The target is a two-component response regulator from Nostocaceae.

Target sequence: MNNILVSNCPKNTHFIDDIRDLNVFKELTILMVDDDENMRFLIAEIFEIYGTKVMTATNPLEAFELIRKIKLDLLISDINMPERNGYWLIQQVRTLTDSKNREIPAIAFTGDAGLNIQKKAIAAGFQTCICKTSTIEQLVTEITKLLKPSWKLRREE

Starting minibinder sequence: SLMKLAEYAVNKAVELKEAIEAAGGKSDTLDQVQNVYENLDPEDLKDPEKIKKIILYFLLKLIILAKKFPQIVEAFKGDIKDIRKALNAQ

The predicted pose of the binder on its target:
């Protein structure tokens, strides 16, 4: 399925018209938390194409220290990580004193996004849960939905 | 130059496609790479903004294929990063 990059328009097969604006997420800073080096690399490259600054962490403790110190616009975290998992991470974040960091938009990014996992992720403090097998377009779309009202208001002020 | 970056991105996408096919891999993305490569429009190559979109297209195909075929991703991480950095500097 090739929906993110190429349209199957019968009258217009010119792929250039399907390429989205590179600046969709310009000036945002995202933290990606995953113990898998390849996943951290791929997600970072995707978002940097869209003008996003991406920080990475290999484990929840490292991620929590960054969240306490740096203003971040979005947290994307794997659930299944050694020692401490993504549920522990978001639960710690939601107890922070600083409301900006406490209320950071957060996406659970997991290899299994079944209904049971989605409900558990929401209960732990994530706003939504996205499967790692999702297309790039699906990921960008879900992030845009999550940030659209708040992001637009901040930029217009 | 933008044209040299486009040649680099296209060549790396084709190289990755061939490596995947040699390993027995299959994906609609491989067919997309081949089709677009064979049908690049010379008029698009006269417009720098369209050249940037060609670079972006093949860069995104590299990333999609690296996600689907993770055993191969290590060999192309450097190329993906180099193309992305060069494109962003434009």
């Amino acid at each position: 399925m090739n929906n993110i990059l190429v349209s199957n328009c019968p009258k217009n097969t010119h792929f250039i018209d399907d390429i989205r604006d590179l600046n969709v997420f310009k000036e945002l800073t995202i933290l990606m938390v995953d113990d898998d080096e390849n996943m951290r690399f791929l997600i970072a490259e995707i978002f940097e194409i869209y003008g996003t600054k991406v920080m990475t962490a290999t484990n929840p403790l490292e991620a929590f220290e960054l969240i306490r110190k740096i203003k971040l616009d979005l947290l994307i975290s794997d659930i299944n990580m050694p020692e401490r998992n993504g549920y522990w991470l978001i639960q710690q974040v939601r107890t922070l004193t600083d409301s900006k960091n406490r209320e950071i938009p957060a996406i659970a990014f997991t290899g299994d996004a079944g209904l049971n996992i989605q409900k558990k992720a929401i209960a732990a403090g994530f706003q939504t849960c996205i499967c790692k097998t999702s297309t790039i377009e699906q990921l960008v779309t879900e992030i845009t939905k999550l940030l659209k009202p708040s992001w637009k208001l901040r930029r217009e002020e | 130059s933008l044209m040299k970056l486009a040649e680099y991105a296209v060549n790396k996408a084709v190289e990755l496609k061939e490596a995947i096919e040699a390993a027995g891999g299959k994906s609609d993305t491989l067919d997309q790479v081949q089709n677009v490569y064979e049908n690049l429009d010379p008029e698009d190559l006269k417009d720098p903004e369209k050249i940037k979109k060609i670079i972006l297209y093949f860069l995104l195909k590299l990333i999609i294929l690296a996600k689907k075929f993770p055993q191969i991703v290590e060999a192309f991480k450097g190329d993906i990063k180099d193309i992305r950095k060069a494109l962003n500097a434009q």

All structures and effects on binding described here come from computation, and none has been measured in an experiment.

## Round 1: Gln32Ala/Arg84His

Gln32Ala/Arg84His ranks lower than the starting sequence, which remains the working design. Arg84, on binder helix 5, forms salt bridges with target Glu45 and Glu48 and lies against Ile49, while Gln32 has no stable target contact. A shorter, mostly neutral histidine probably cannot maintain those bridges, but the variant has no reliable bound model, and either substitution could be responsible.

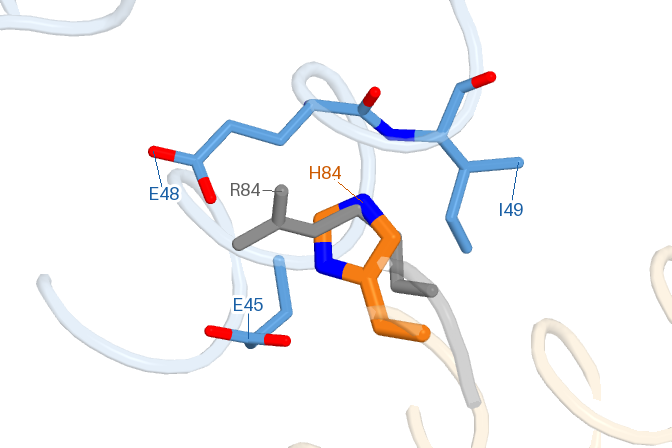
Arg84His near target Glu45, Glu48 and Ile49, with the old side chain in gray, the new one in orange and target residues in blue. In every panel, a dashed line is a polar contact in that particular model; the text counts only contacts that most of the models share.

## Round 2: Lys53Phe

Lys53Phe underperforms in silico and is dropped. On binder helix 4, Lys53 rests against target Ile16. A rigid ring may fit there less easily than a flexible chain, although the variant's placement is too uncertain to confirm this.

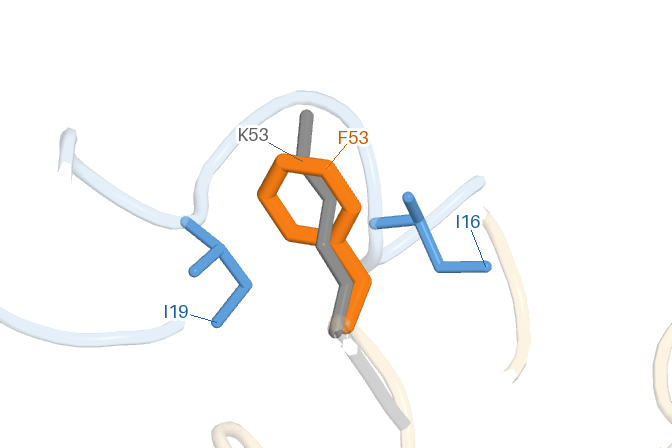
Lys53Phe overlaid on the working design's pose, with target Ile16 and Ile19.

## Round 3: Arg84Lys

Arg84Lys is expected to give a weaker binder, so arginine stays. Lysine retains the charge facing target Glu45 and Glu48, yet no dependable pose emerges. This suggests that arginine's longer reach and broad, hydrogen-bonding guanidinium group matter as well as its charge.

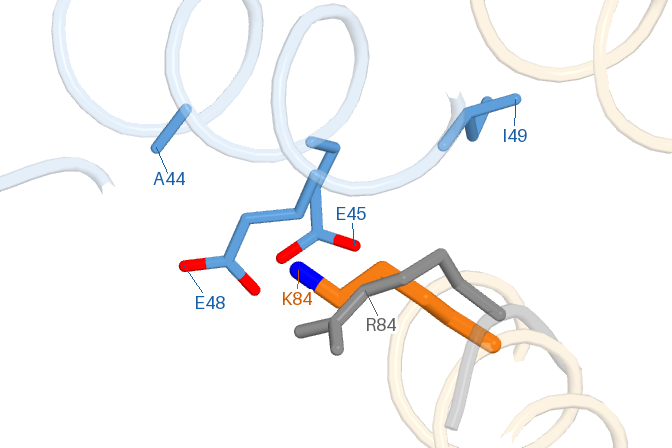
Arg84Lys overlaid on the working design's pose, with target Ala44, Glu45, Glu48 and Ile49.

## Round 4: Ile63Tyr

Ile63Tyr ranks far lower and is rejected. Ile63 extends from binder helix 4 onto the hydrophobic target residues Leu42 and Ile46. The new contacts cannot be assigned, but tyrosine plausibly brings too much bulk, plus a hydroxyl that is costly to bury.

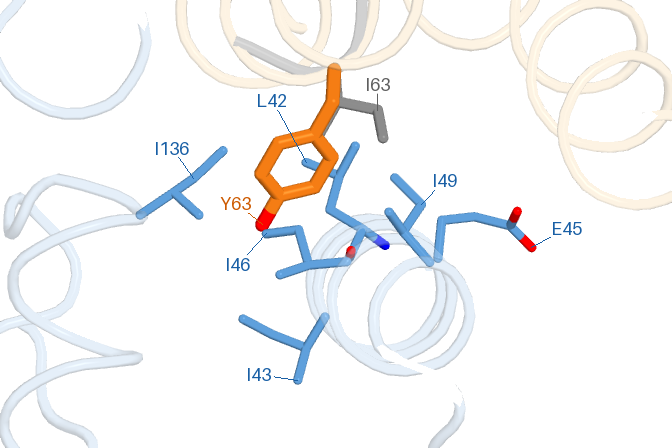
Ile63Tyr superimposed on the earlier pose, among target Leu42, Ile43, Glu45, Ile46, Ile49 and Ile136.

## Round 5: Gln32Leu

By the model, Gln32Leu is far less likely to bind, and it is set aside. Gln32, on binder helix 2, has no persistent target partner, and the variant cannot be placed reliably. The contacts do not explain this loss.

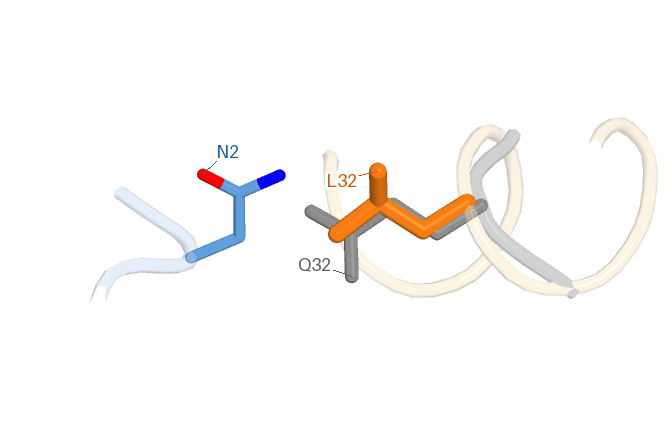
Gln32Leu superimposed on the earlier pose, with target Asn2.

## Round 6: Asp44Glu/Lys77His

Asp44Glu/Lys77His underperforms the working design in silico and is not kept. Binder Asp44 has no consistent target contact here, whereas Lys77 forms a salt bridge with target Glu37, hydrogen-bonds to Asn38 and leans on Phe41. Histidine may lack the length and charge for that role, though the new pose is uncertain and neither substitution is tested alone.

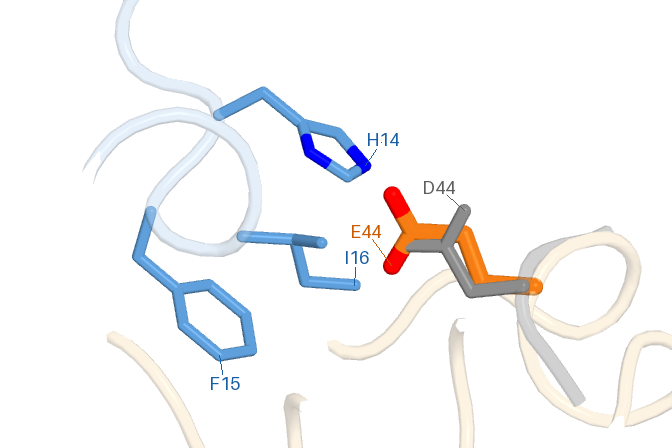
Asp44Glu overlaid on the earlier pose, with target His14, Phe15 and Ile16.

## Round 7: Ile80His

Ile80His is expected to be a much weaker binder and is discarded. Ile80, on binder helix 5, sits against target Phe41 and Glu45. A polar imidazole probably covers the phenyl ring less well than isoleucine does, but there is no trustworthy pose to check.

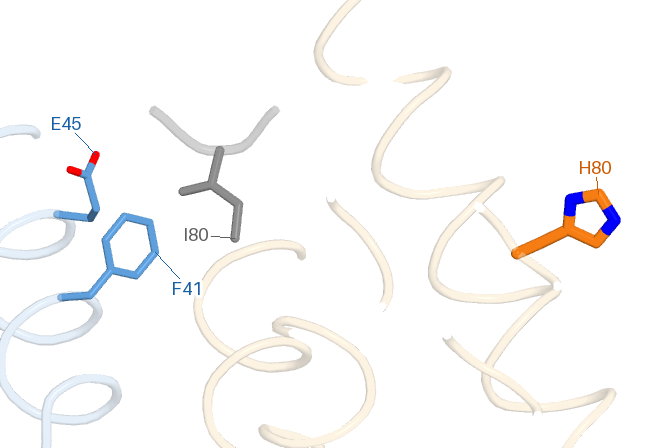
Ile80His overlaid on the earlier pose, with target Phe41 and Glu45.

## Round 8: Lys67Met

Lys67Met ranks far higher and becomes the working design. On binder helix 4, the lysine touches target Leu42 and hydrogen-bonds to the backbone of Lys132 and Ser134. Methionine gives up those bonds and nestles among target Met39, Leu42 and Ile43, a hydrophobic patch that likely suits a flexible, uncharged side chain. The binder also shifts, bringing its Ala66 and Val73 against target Leu42 and its Lys81 against target Glu45.

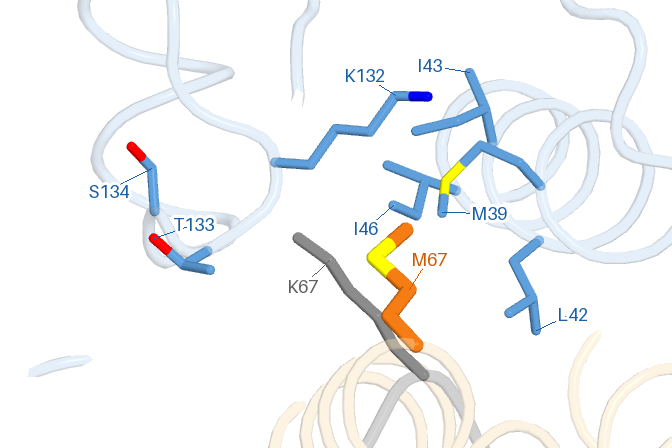
Lys67Met with target Met39, Leu42, Ile43, Ile46 and Lys132 through Ser134.

## Round 9: Val36Ala

Val36Ala ranks about level with the working design, which keeps its valine. Either side chain reaches target Phe15 from binder helix 2. In the variant, binder Tyr57 also meets target Ile19 and binder Phe58 meets Phe15, perhaps compensating for the smaller residue.

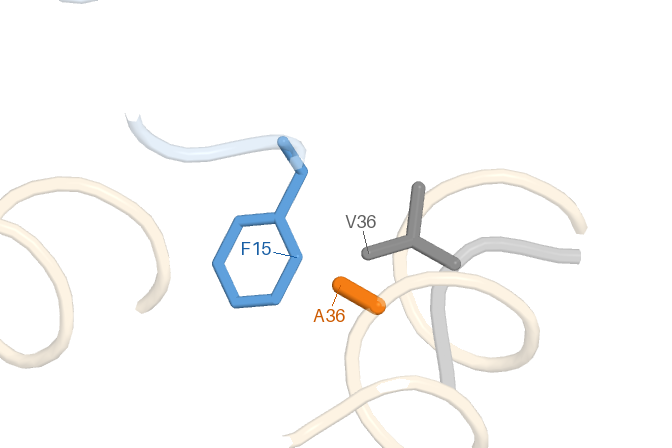
Val36Ala beside target Phe15.

## Round 10: Leu40Ile

Leu40Ile leaves the ranking essentially unchanged and is not adopted. Neither isomer at this binder loop position holds a lasting contact with the target, which fits the neutral result.

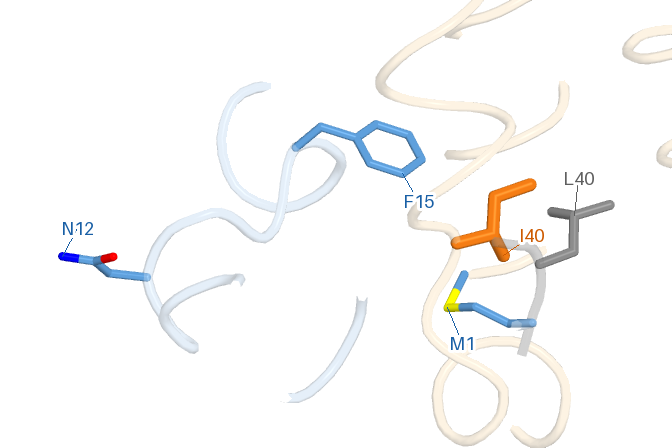
Leu40Ile with target Met1, Asn12 and Phe15.

## Round 11: Ile64Glu

Ile64Glu outperforms the working design in silico and is carried forward with Met67. From binder helix 4, isoleucine touches target Ile136, while glutamate lies along both Thr135 and Ile136. Its methylenes may preserve the nonpolar contact while its carboxylate suits the polar groups of this target loop.

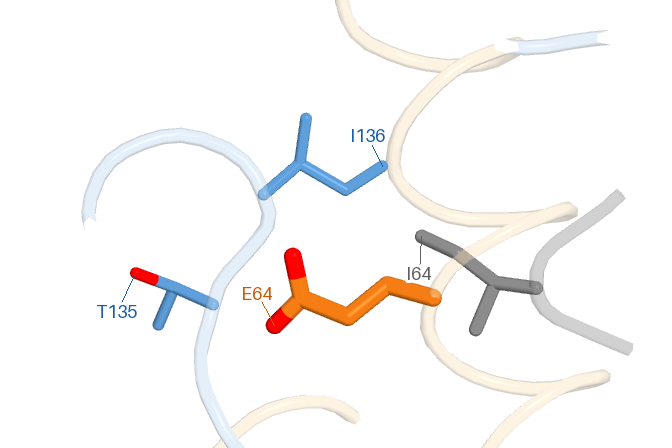
Ile64Glu beside target Thr135 and Ile136.

## Round 12: Asp44Pro/Ile80Phe

The model rates Asp44Pro/Ile80Phe less likely to bind, so both are dropped. Binder Asp44 by now touches target Ile16, and proline meets Thr13 instead. Phe80 keeps target Phe41 but trades Glu45 for Leu42. Despite some gains elsewhere, binder Lys77 loses its hydrogen bond to target Asn38, and binder Lys81 leaves Glu45. The larger ring could displace helix 5, or proline could disturb helix 3, and this pair cannot separate the two.

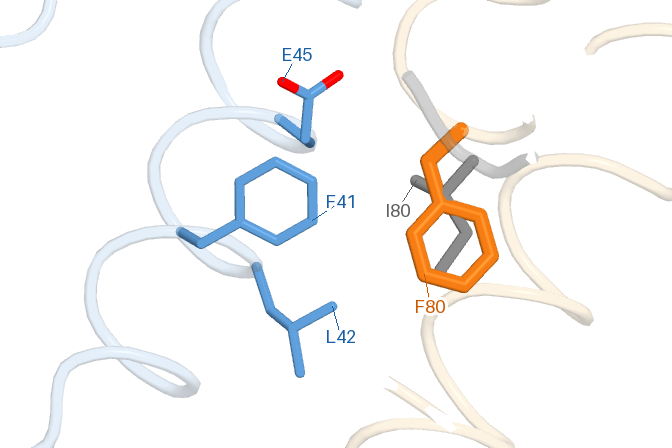
Ile80Phe with target Phe41, Leu42 and Glu45.

## Round 13: Leu40Ile

Leu40Ile, now in the Glu64 background, again ranks about the same, and leucine stays. This time binder Leu40 touches target Phe15 and isoleucine does not, suggesting that the contact contributes little.

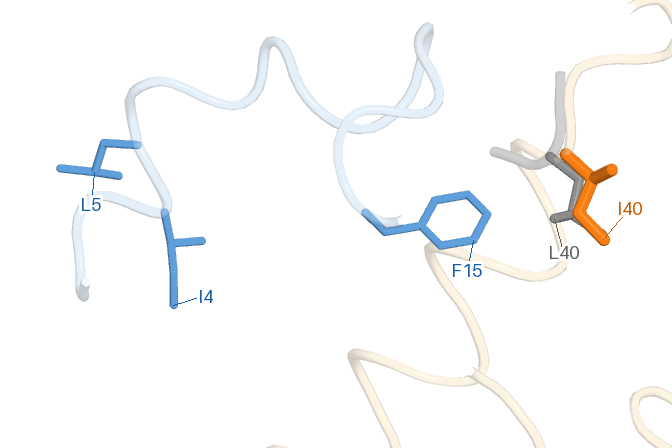
Leu40Ile with target Ile4, Leu5 and Phe15.

## Round 14: Lys53Glu

Lys53Glu makes no appreciable difference to predicted binding and is not retained. The binder repositions, and the lysine's contact with target Ile16 gives way to a hydrogen bond between glutamate and target Thr13. Repulsion from the nearby target Asp17 may cancel any benefit.

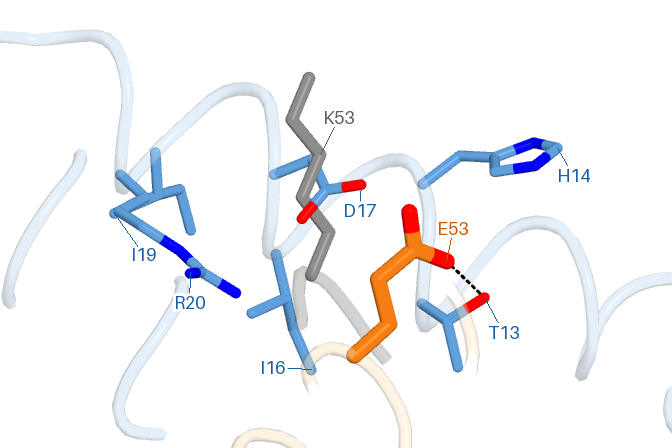
Lys53Glu with target Thr13, His14, Ile16, Asp17, Ile19 and Arg20.

## Round 15: Leu16Ala/Leu60Glu

Leu16Ala/Leu60Glu is expected to be a stronger binder and becomes the working design. Binder position 16, on helix 1, has no regular target contact with either residue. On helix 4, Glu60 preserves the leucine's contact with target Ile136 and adds a salt bridge to Arg20 and a hydrogen bond to Tyr50.

Among other changes, binder Lys53 gains a hydrogen bond to the backbone of target Ile16, while binder Lys77 loses its bond to target Asn38. The polar partners of Glu60 offer the likeliest explanation for the gain, but a contribution from Ala16 cannot be excluded.

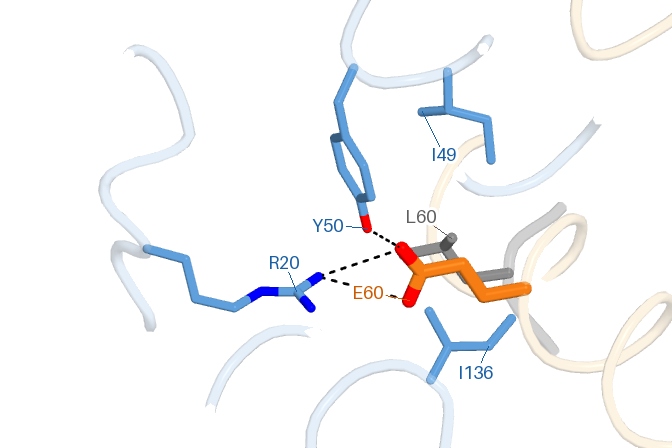
Leu60Glu with target Arg20, Ile49, Tyr50 and Ile136.

## Round 16: Val73Glu/Lys81Ile

Val73Glu/Lys81Ile underperforms by a wide margin in silico and is rejected. Both positions lie on binder helix 5. Val73 touches target Asn38, and glutamate extends to Leu42 as well, putting a charge against a hydrophobic surface. Ile81 contacts target Phe41 where lysine meets Glu45, removing a positive charge near that acid. Either change could account for the loss.

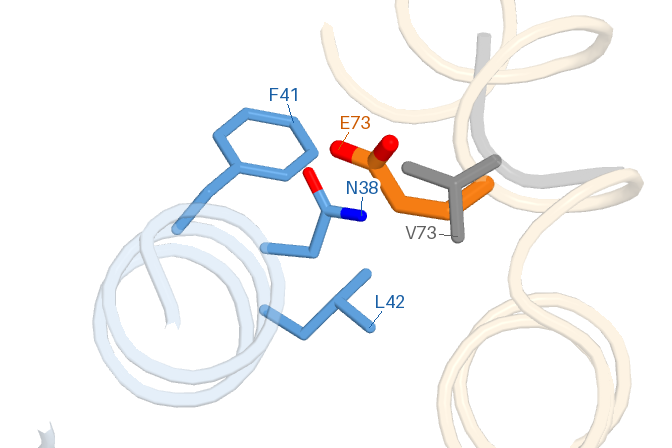
Val73Glu with target Asn38, Phe41 and Leu42.

## Round 17: Lys53Leu

Lys53Leu ranks on a par with the working design, which stands. Leucine still rests on target Ile16 but loses the hydrogen bond to its backbone, while binder Lys77 gains a salt bridge with target Glu37. These changes may offset each other, or the hydrogen bond may simply matter little.

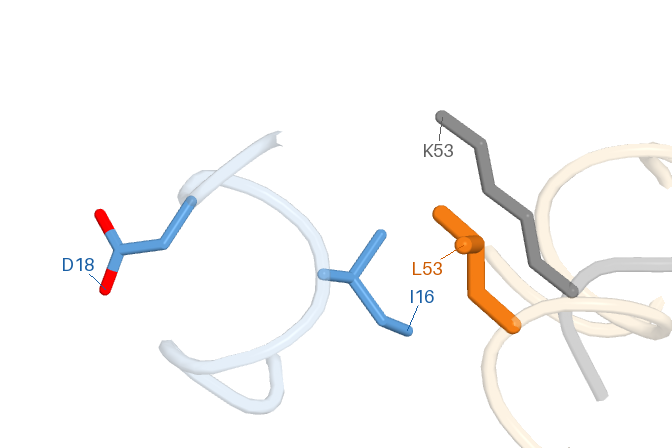
Lys53Leu with target Ile16 and Asp18.

## The final design and what the target favors

The best design of the series carries Leu16Ala/Leu60Glu/Ile64Glu/Lys67Met. It ranks far higher than the start, and its interface is predicted with confidence.

Final sequence: SLMKLAEYAVNKAVEAKEAIEAAGGKSDTLDQVQNVYENLDPEDLKDPEKIKKIILYFLEKLIELAMKFPQIVEAFKGDIKDIRKALNAQ

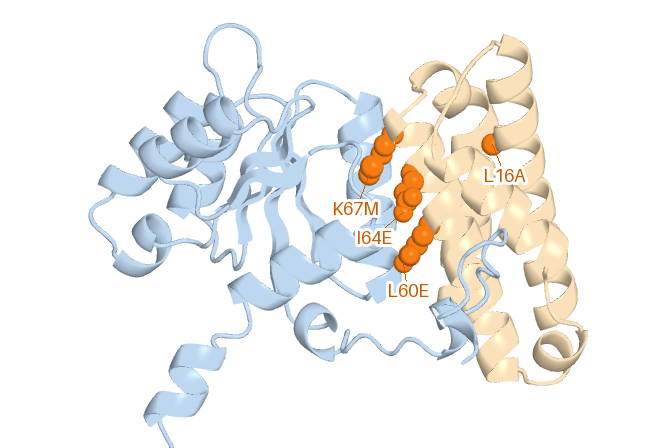
The final complex, with the target in pale blue, the binder in pale orange and side chains that differ from the start as orange spheres.

The predictions favor an interface carried by binder helices 4 and 5. Its center calls for nonpolar side chains of moderate size: Met67 against target Met39, Leu42, Ile43 and Ile46, Ile63 beside it, and Leu56 and Leu59 over target Ile49. At the polar rim they favor glutamates, with Glu64 hydrogen-bonding to the backbone of target Ile136 and Glu60, tested only alongside Ala16, reaching target Arg20 and Tyr50.

On helix 5, the model prefers Arg84 opposite target Glu45 and an aliphatic Ile80 against target Phe41. Keeping binder Val73, Lys77 and Lys81 also looks sensible, although that evidence comes from paired substitutions. Binder positions 36 and 40 tolerate the conservative changes tried, and position 53 accepts glutamate or leucine in later backgrounds.

The substitutions to avoid, by these predictions, are tyrosine at 63, histidine at 80, lysine at 84 and, at least in the starting background, phenylalanine at 53. Leucine at 32 is also strongly disfavored, so a position without target contacts is not automatically free to change.